The starting design is a 90-residue minibinder modelled against a DUF5071 domain-containing protein from Lachnospiraceae. It lays its first helix across a largely helical surface of the target, with support from a later loop and its fourth helix. All structures and binding effects described here are computed predictions, not measurements.

Starting design: MSIEEYMARYSRAFIRLYVRLFAMARNFLASGSGRISRRDYREVRRFIEENFPDIDADEFLRLFERYLRRGGLGNRNFILDIFRRLLRRQ

Target, possibly one domain of the full protein: MTVDIDTLYEMLDEEQPIEIQEAALREARKIKSLSVLMQPVEYKLSWKNCAKVICEKNDEELNNYTYEMLEWLQDLNWPGAFLIMERLEKMDPQLLVHAFIYKVK

Here is the predicted structure of the unmutated complex.
Amino acid sequence: MTVDIDTLYEMLDEEQPIEIQEAALREARKIKSLSVLMQPVEYKLSWKNCAKVICEKNDEELNNYTYEMLEWLQDLNWPGAFLIMERLEKMDPQLLVHAFIYKVK
Amino acid sequence: MSIEEYMARYSRAFIRLYVRLFAMARNFLASGSGRISRRDYREVRRFIEENFPDIDADEFLRLFERYLRRGGLGNRNFILDIFRRLLRRQ
């Protein structure tokens, strides 16, 4: 299925029927640039499903996004924030520390 | 021990500390008092004592409160700055 990104965010909305959410998750897993899934500004109800896709990625795929993931933790009431926290807690400590020290100036 | 080695050993606790410090910073700013609330102080002190055995929690909180009063929230590395300072002085 080929959808534009705004339509994908609308389908990722956690209030959508489960069948729509599942189709959107399958499309979101194909996205190569994870920045697209990092707290899409006007689609806050999509954040939980975006976080689910992000959390499926391995440490090497996430290494360049640790800063954005940490920003998600500014408010644990934000959709997906707890999932992101748990994923960061499972990350290779050396990769996490390196990204944190050298990517935050 | 270097800050890099320390962070690697306690990396999961650092993530949780970040969450707690952001919540405390929001409460600090909302209160306008210039002081960390007694509730937040006790909760964060206990967390540091339980998870960071080499860190004086009261001294950490004194330094963090100073950062908050001086508008230091724009420095995302404030935890690292405080930890470097406290670990070096042992």

Along binder helix 1, E4, M7, A8 and S11 rest against the target's P93, V97 and I101. The binder's I15, Y18 and V19 cover a hydrophobic patch made of target L73, L76, L88, L96 and F100, while its R16 forms a salt bridge with target E89, and its F22 and R26 meet target Q74. Outside this helix, binder R76 reaches target Y67 and E71, N77 touches target V104, and L80 lies on target F100 and I101. Every substitution is in the binder, and each design is compared with the template, the best design up to that point.

The first design carries A8N, replacing a helix 1 alanine that touches target P93. Predicted binding is essentially unchanged. The asparagine keeps that contact and hydrogen bonds to the backbone of target Q94, but an exposed hydrogen bond may gain little over those the amide would make with water. The starting design remains the template.

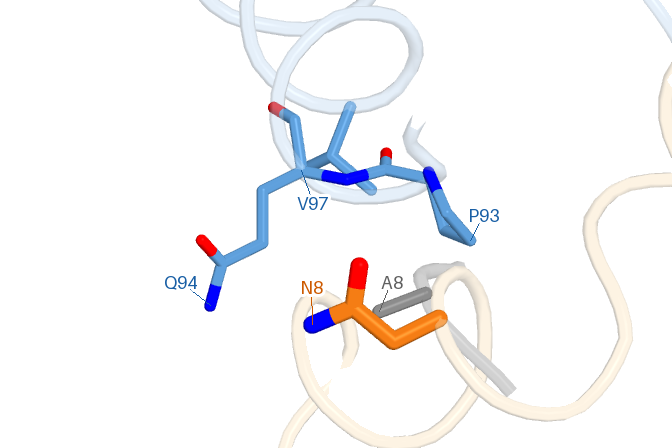
A8N beside target P93, Q94 and V97, with the old side chain gray, the new one orange and target residues blue. These views use one predicted model apiece and draw its polar contacts as dashes; some don't hold up in repeat predictions, and the text doesn't count them.

E4D+I15V shortens two helix 1 side chains: E4, which lies against target I101, and I15, which sits among target L88, E89 and L96. The result is a poorer predicted binder and is dropped. It has no reliable pose from which to read contacts. Valine may underfill the hydrophobic patch, though the aspartate could equally be responsible.

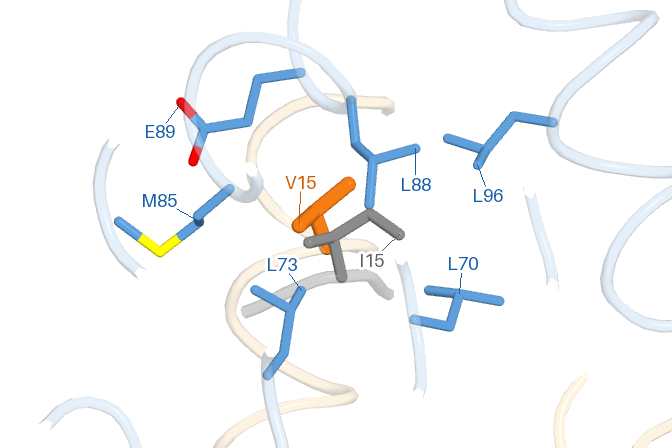
I15V near target L70, L73, M85, L88, E89 and L96.

E4D+F22L pairs the same change near target I101 with replacement of the ring that rests on target Q74. This combination is predicted to diminish binding, so the template stands. Again the binder cannot be placed with confidence. E4D is common to both pairs, which makes it a suspect, but neither design separates it from its partner.

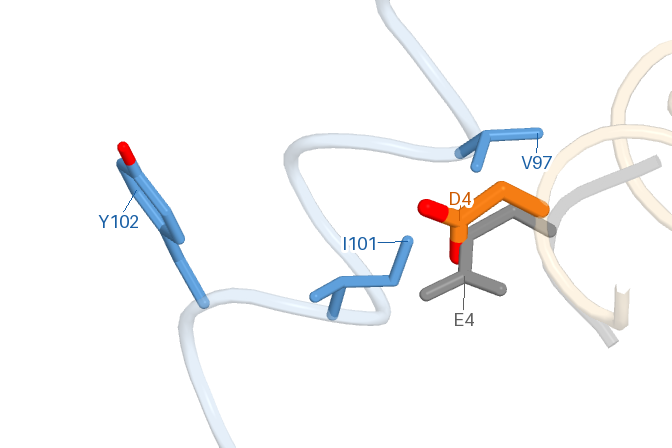
E4D near target V97, I101 and Y102.

A8V+I15L alters the alanine on target P93 and the isoleucine on target L88, E89 and L96. Together they are predicted to stabilize the complex, and this design becomes the template. V8 spreads over target P93, Q94 and V97, while L15 keeps L88 and E89 but leaves L96. Binder R76 also gains a hydrogen bond to target Q74. The extra nonpolar surface at position 8 is a plausible cause, although the credit belongs to the pair.

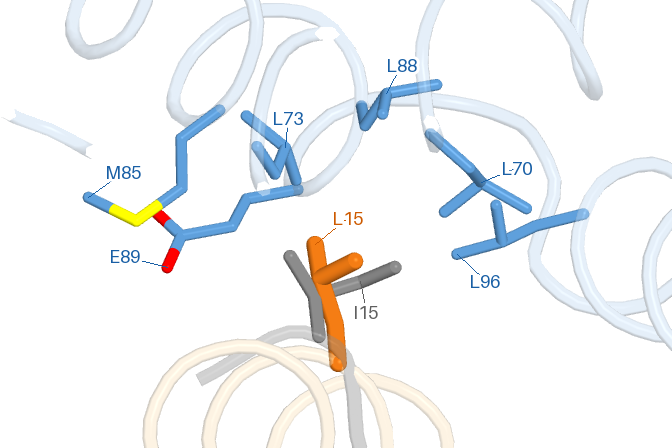
I15L among target L70, L73, M85, L88, E89 and L96.

F83L changes a helix 4 residue that has no consistent contact with the target. It is predicted to boost binding and is carried forward. L83 stays off the interface too, but binder S11 now reaches target L96, L15 reaches F100, and R76 lies against Y102. Contacts from binder M7, R76 and N77 to target V97, Q74 and V104, respectively, disappear. The effect seems indirect, perhaps a change in how the binder's own helices fit together.

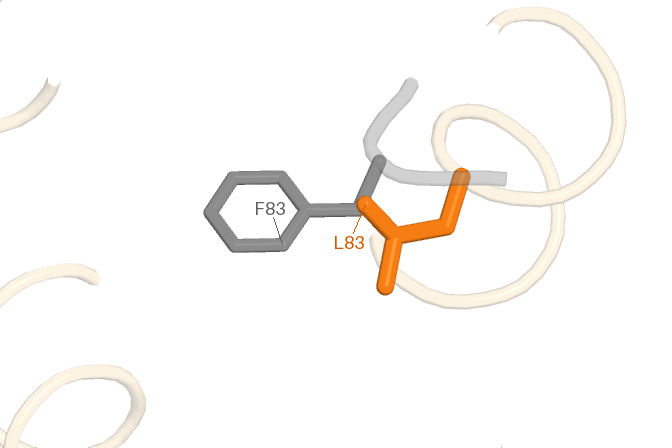
F83L, with no target residue near enough to be drawn.

R76V replaces the loop arginine that lies along target Y67 and Y102. The substitution is predicted to destabilize the complex and is not kept. Valine touches only Y67, and neighbouring binder N77 loses its hydrogen bond to the backbone of target Y102. A short, branched side chain probably cannot span the two tyrosines as arginine does.

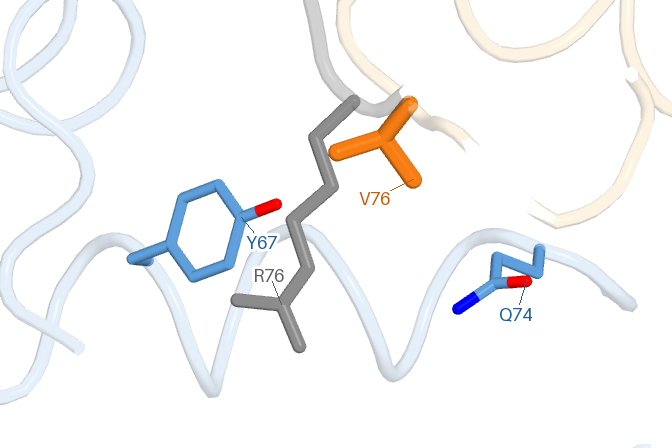
R76V by target Y67 and Q74, with the old binder laid onto the new pose.

F22Q+R76V combines that loop substitution, at target Y67 and Y102, with a change to the phenylalanine on target Q74. This design is also a poorer predicted binder than the template, which stays. Q22 still touches target Q74, while V76 moves to F100 and V104, away from both tyrosines. Since R76V is unfavorable alone, the pair says little about glutamine at position 22.

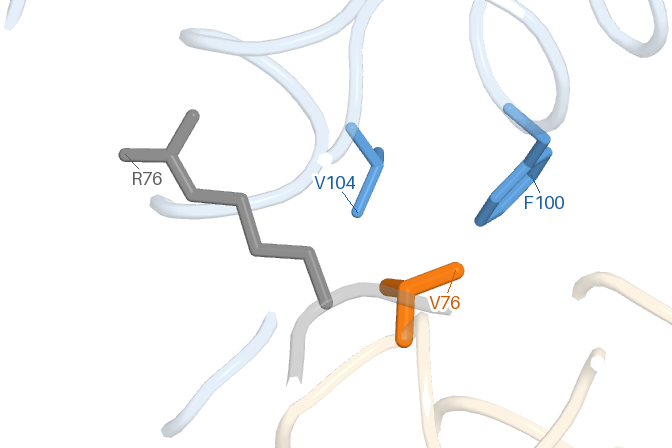
R76V by target F100 and V104, with the old binder laid onto the new pose.

In M7R+R12G, the methionine being replaced covers target F100 and I101, and the arginine hydrogen bonds to the backbone of target E89. Predicted binding falls sharply, and the pair is discarded. No dependable pose emerges. Placing a charge against hydrophobic residues could be costly, and so could glycine, which removes the hydrogen-bonding side chain and tends to loosen a helix.

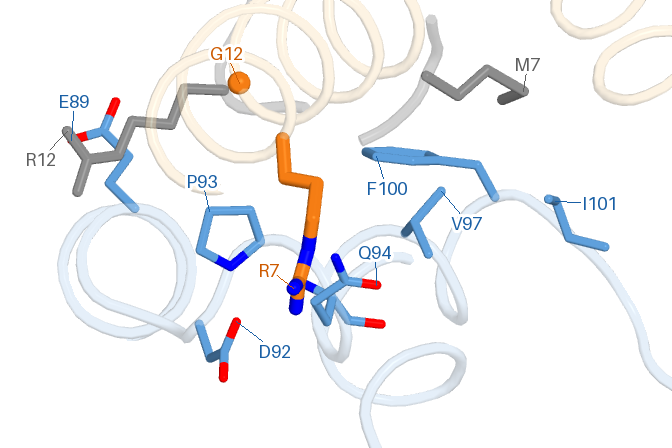
M7R+R12G laid onto the earlier design's pose, near target E89, D92, P93, Q94, V97, F100 and I101.

M7V+S11W shrinks the methionine on target F100 and I101 and enlarges the serine on target P93 and L96. The pair is predicted to diminish binding and is left behind. V7 makes no steady contact, while W11 touches target L96 and hydrogen bonds to the backbone of L88. The binder shifts, and its L15 and Y18 both lose target F100. The indole may be propping the helix out of position, but the lost methionine contacts could matter as well.

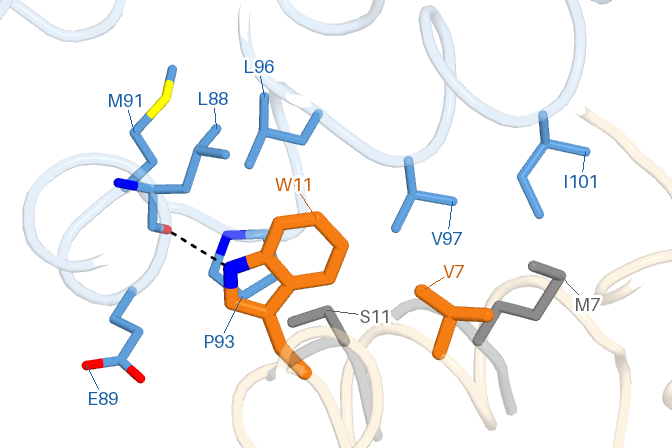
M7V+S11W near target L88, E89, M91, P93, L96, V97 and I101.

S11H changes only the serine that meets target P93 and L96. The complex is predicted to be less stable, and serine stays. Histidine retains P93 but not L96. Binder L15 trades target F100 for L96, and both R76 and N77 let go of target Y102. This suggests that a ring here disturbs the seating of the binder as far away as the loop.

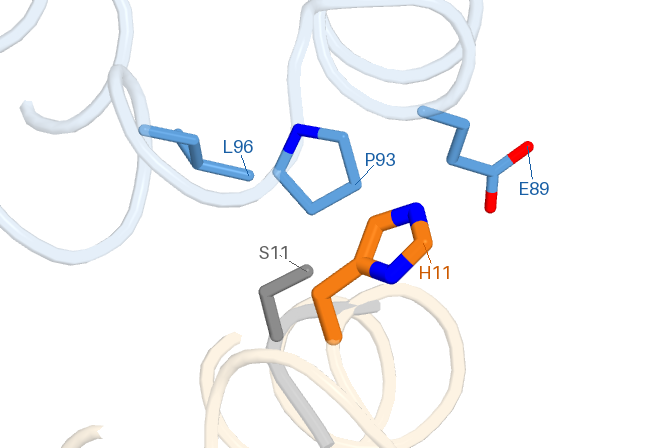
S11H beside target E89, P93 and L96.

S11I puts a branched hydrocarbon at the same site on target P93 and L96. It makes a poorer predicted binder, leaving the template as it is. Isoleucine actually touches more of the target, adding V97 and F100, yet binder M7 slips from target I101 and the loop again loses target Y102. With tryptophan, histidine and isoleucine all in poorer designs, size looks like the limit: position 11 probably needs to be small for the helix to sit close.

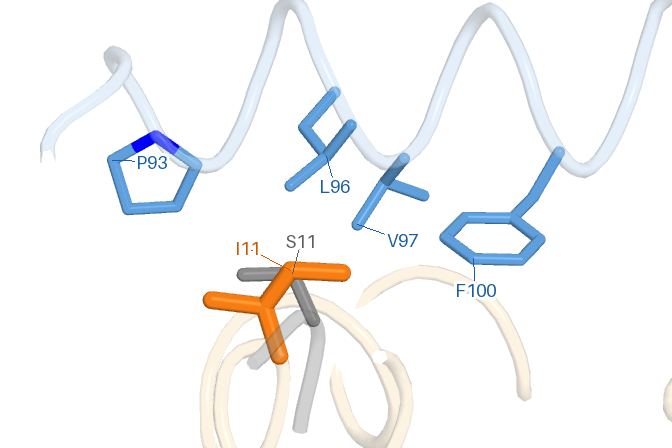
S11I against target P93, L96, V97 and F100.

V8L+L15Y enlarges the valine on target P93, Q94 and V97 and the leucine on target L88, E89 and F100. These substitutions are predicted to destabilize the complex severely and are not adopted. The pose is too uncertain to give contacts. Either larger side chain might crowd the interface, and the tyrosine also brings a hydroxyl into mostly nonpolar surroundings.

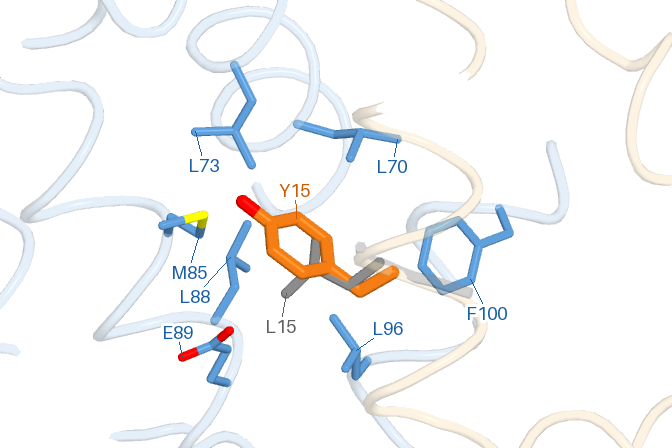
L15Y laid onto the earlier design's pose, among target L70, L73, M85, L88, E89, L96 and F100.

R12M+L15D replaces the arginine bonded to the backbone of target E89 and the leucine on target L88, E89 and F100. This is a far poorer predicted binder, and the template is unchanged. There is no trustworthy pose, but chemistry suggests two costs. Aspartate would bury a negative charge in a hydrophobic patch next to a glutamate, and methionine cannot donate arginine's hydrogen bond.

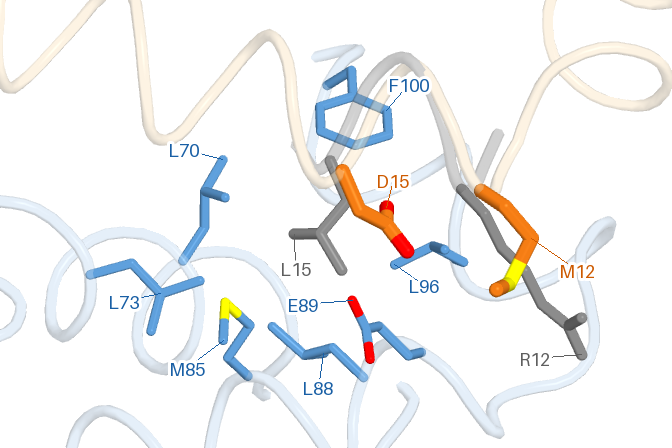
R12M+L15D laid onto the earlier design's pose, near target L70, L73, M85, L88, E89, L96 and F100.

E4R+G74S changes a glutamate at the start of helix 1 and a loop glycine, neither of which steadily touches the target in this template. The pair is predicted to boost binding and becomes the new template. R4 lies against target I101, while S74 stays clear of the interface. Binder F22 extends onto target L70 and L73, and R76 gains a hydrogen bond to target Y102. Arginine's long side chain may supply useful packing and serine may steady the loop, but their contributions cannot be separated.

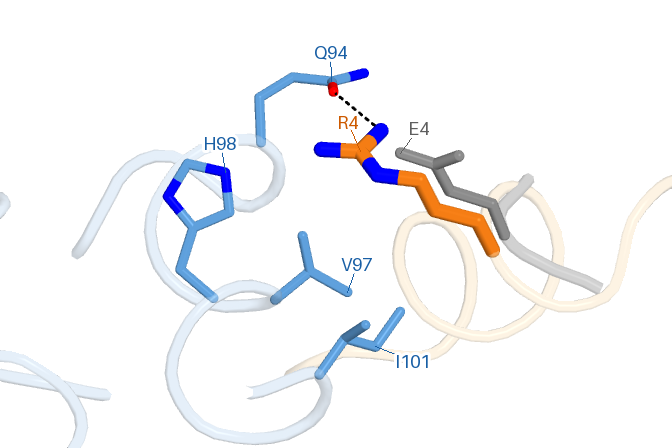
E4R near target Q94, V97, H98 and I101.

R76V is now made in the new template, where the arginine both rests on and hydrogen bonds to target Y67 and Y102. Here it is predicted to diminish binding greatly, and arginine is retained. Valine touches target Y67 and F100 but can make neither hydrogen bond, and binder F14 loses target F100. The penalty is larger than before, plausibly because the arginine does more in this template.

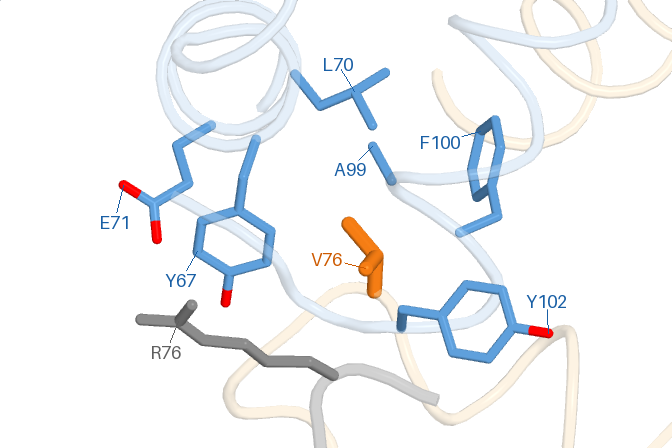
R76V near target Y67, L70, E71, A99, F100 and Y102.

F22Q, on its own, replaces a ring that now covers target L70, L73 and Q74. The predicted complex is much less stable, so the substitution is rejected. Glutamine keeps only Q74, and binder V8, S11 and R12 lose contacts with target P93, L96 and E89, respectively. A new salt bridge from binder R26 to target D75 does not make up for this. The ring's cover of the two leucines likely anchors this end of the helix.

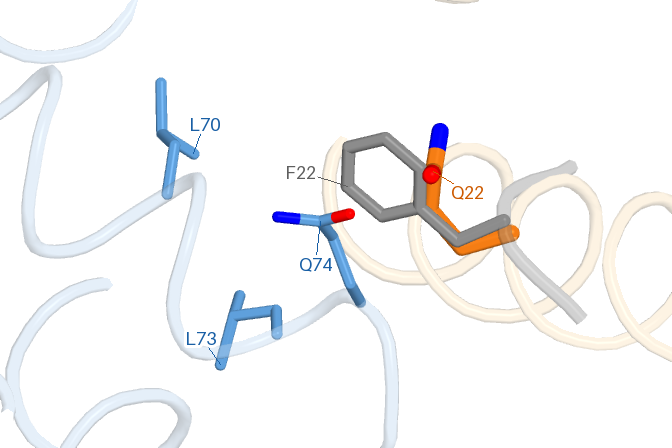
F22Q beside target L70, L73 and Q74.

V8L adds one carbon to the side chain resting on target P93, Q94 and V97. The design is a much poorer predicted binder, and valine stays. Leucine touches the same residues, so its own contacts do not explain the drop. Nearby, binder S11 loses target L96, R12 loses its hydrogen bond to the M91 backbone, and F14 loses F100, suggesting that the extra bulk nudges the helix away. V8L may therefore account for much of the V8L+L15Y result.

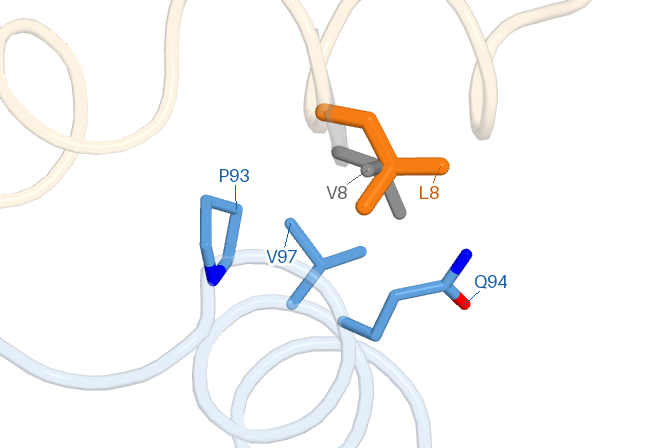
V8L against target P93, Q94 and V97.

R76V+N77S changes the arginine that holds target Y67 and Y102 and the asparagine that hydrogen bonds to the Y102 backbone. The pair is predicted to destabilize the complex and is set aside. V76 has no lasting contact and S77 only grazes target F100, so the loop largely disengages, the likely cause of the loss. The drop is smaller than for R76V alone in this template, for reasons the contacts leave unclear.

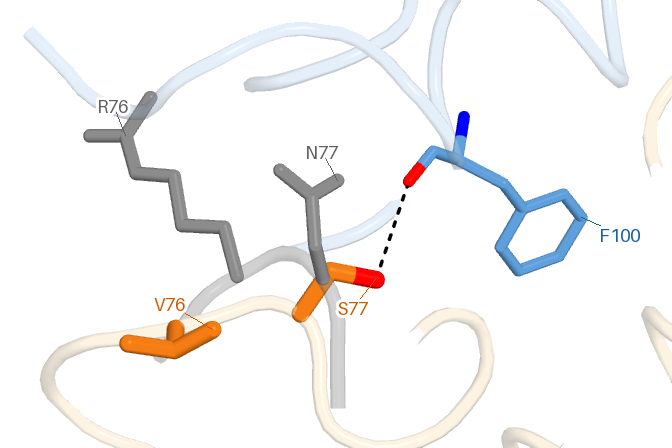
R76V+N77S by target F100, with the old binder laid onto the new pose.

The best design overall is the last template, E4R+A8V+I15L+G74S+F83L relative to the start. It is a far better predicted binder than the starting design, and its interface is modelled with confidence.

Final design: MSIREYMVRYSRAFLRLYVRLFAMARNFLASGSGRISRRDYREVRRFIEENFPDIDADEFLRLFERYLRRGGLSNRNFILDILRRLLRRQ

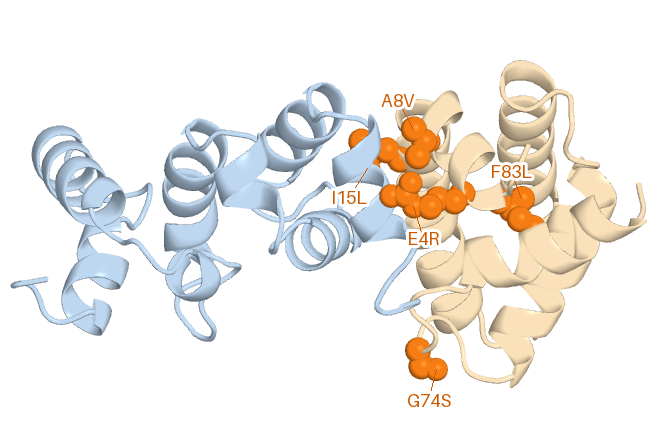
The whole final complex, with the target pale blue, the binder pale orange and the side chains that differ from the start as orange spheres.

Against this target, the predictions favor a closely seated helix with a hydrophobic face. Binder M7, F14, L15 and Y18 gather around target F100, V19 covers target L73 and L76, and phenylalanine at position 22 covers target L70 and L73. Near target P93, the preferred side chains are compact: valine at position 8 and serine at 11. Arginines line the edges, with R4 on target I101, R12 and R26 bonding to the target backbone, and R16 pairing with target E89. In the loop, the models favor a long hydrogen-bonding arginine at 76 for target Y67 and Y102, with N77 alongside. Away from the interface, leucine is preferred to phenylalanine at 83.

The changes to avoid are added bulk at 11, leucine at 8, glutamine at 22 and valine at 76. Aspartate at 4, shortening or charging position 7, removing R12, and valine, tyrosine or aspartate at 15 also appear in poorer predicted binders, though only in combinations. An added contact is not enough in these models if the rest of the helix and the loop lose their hold.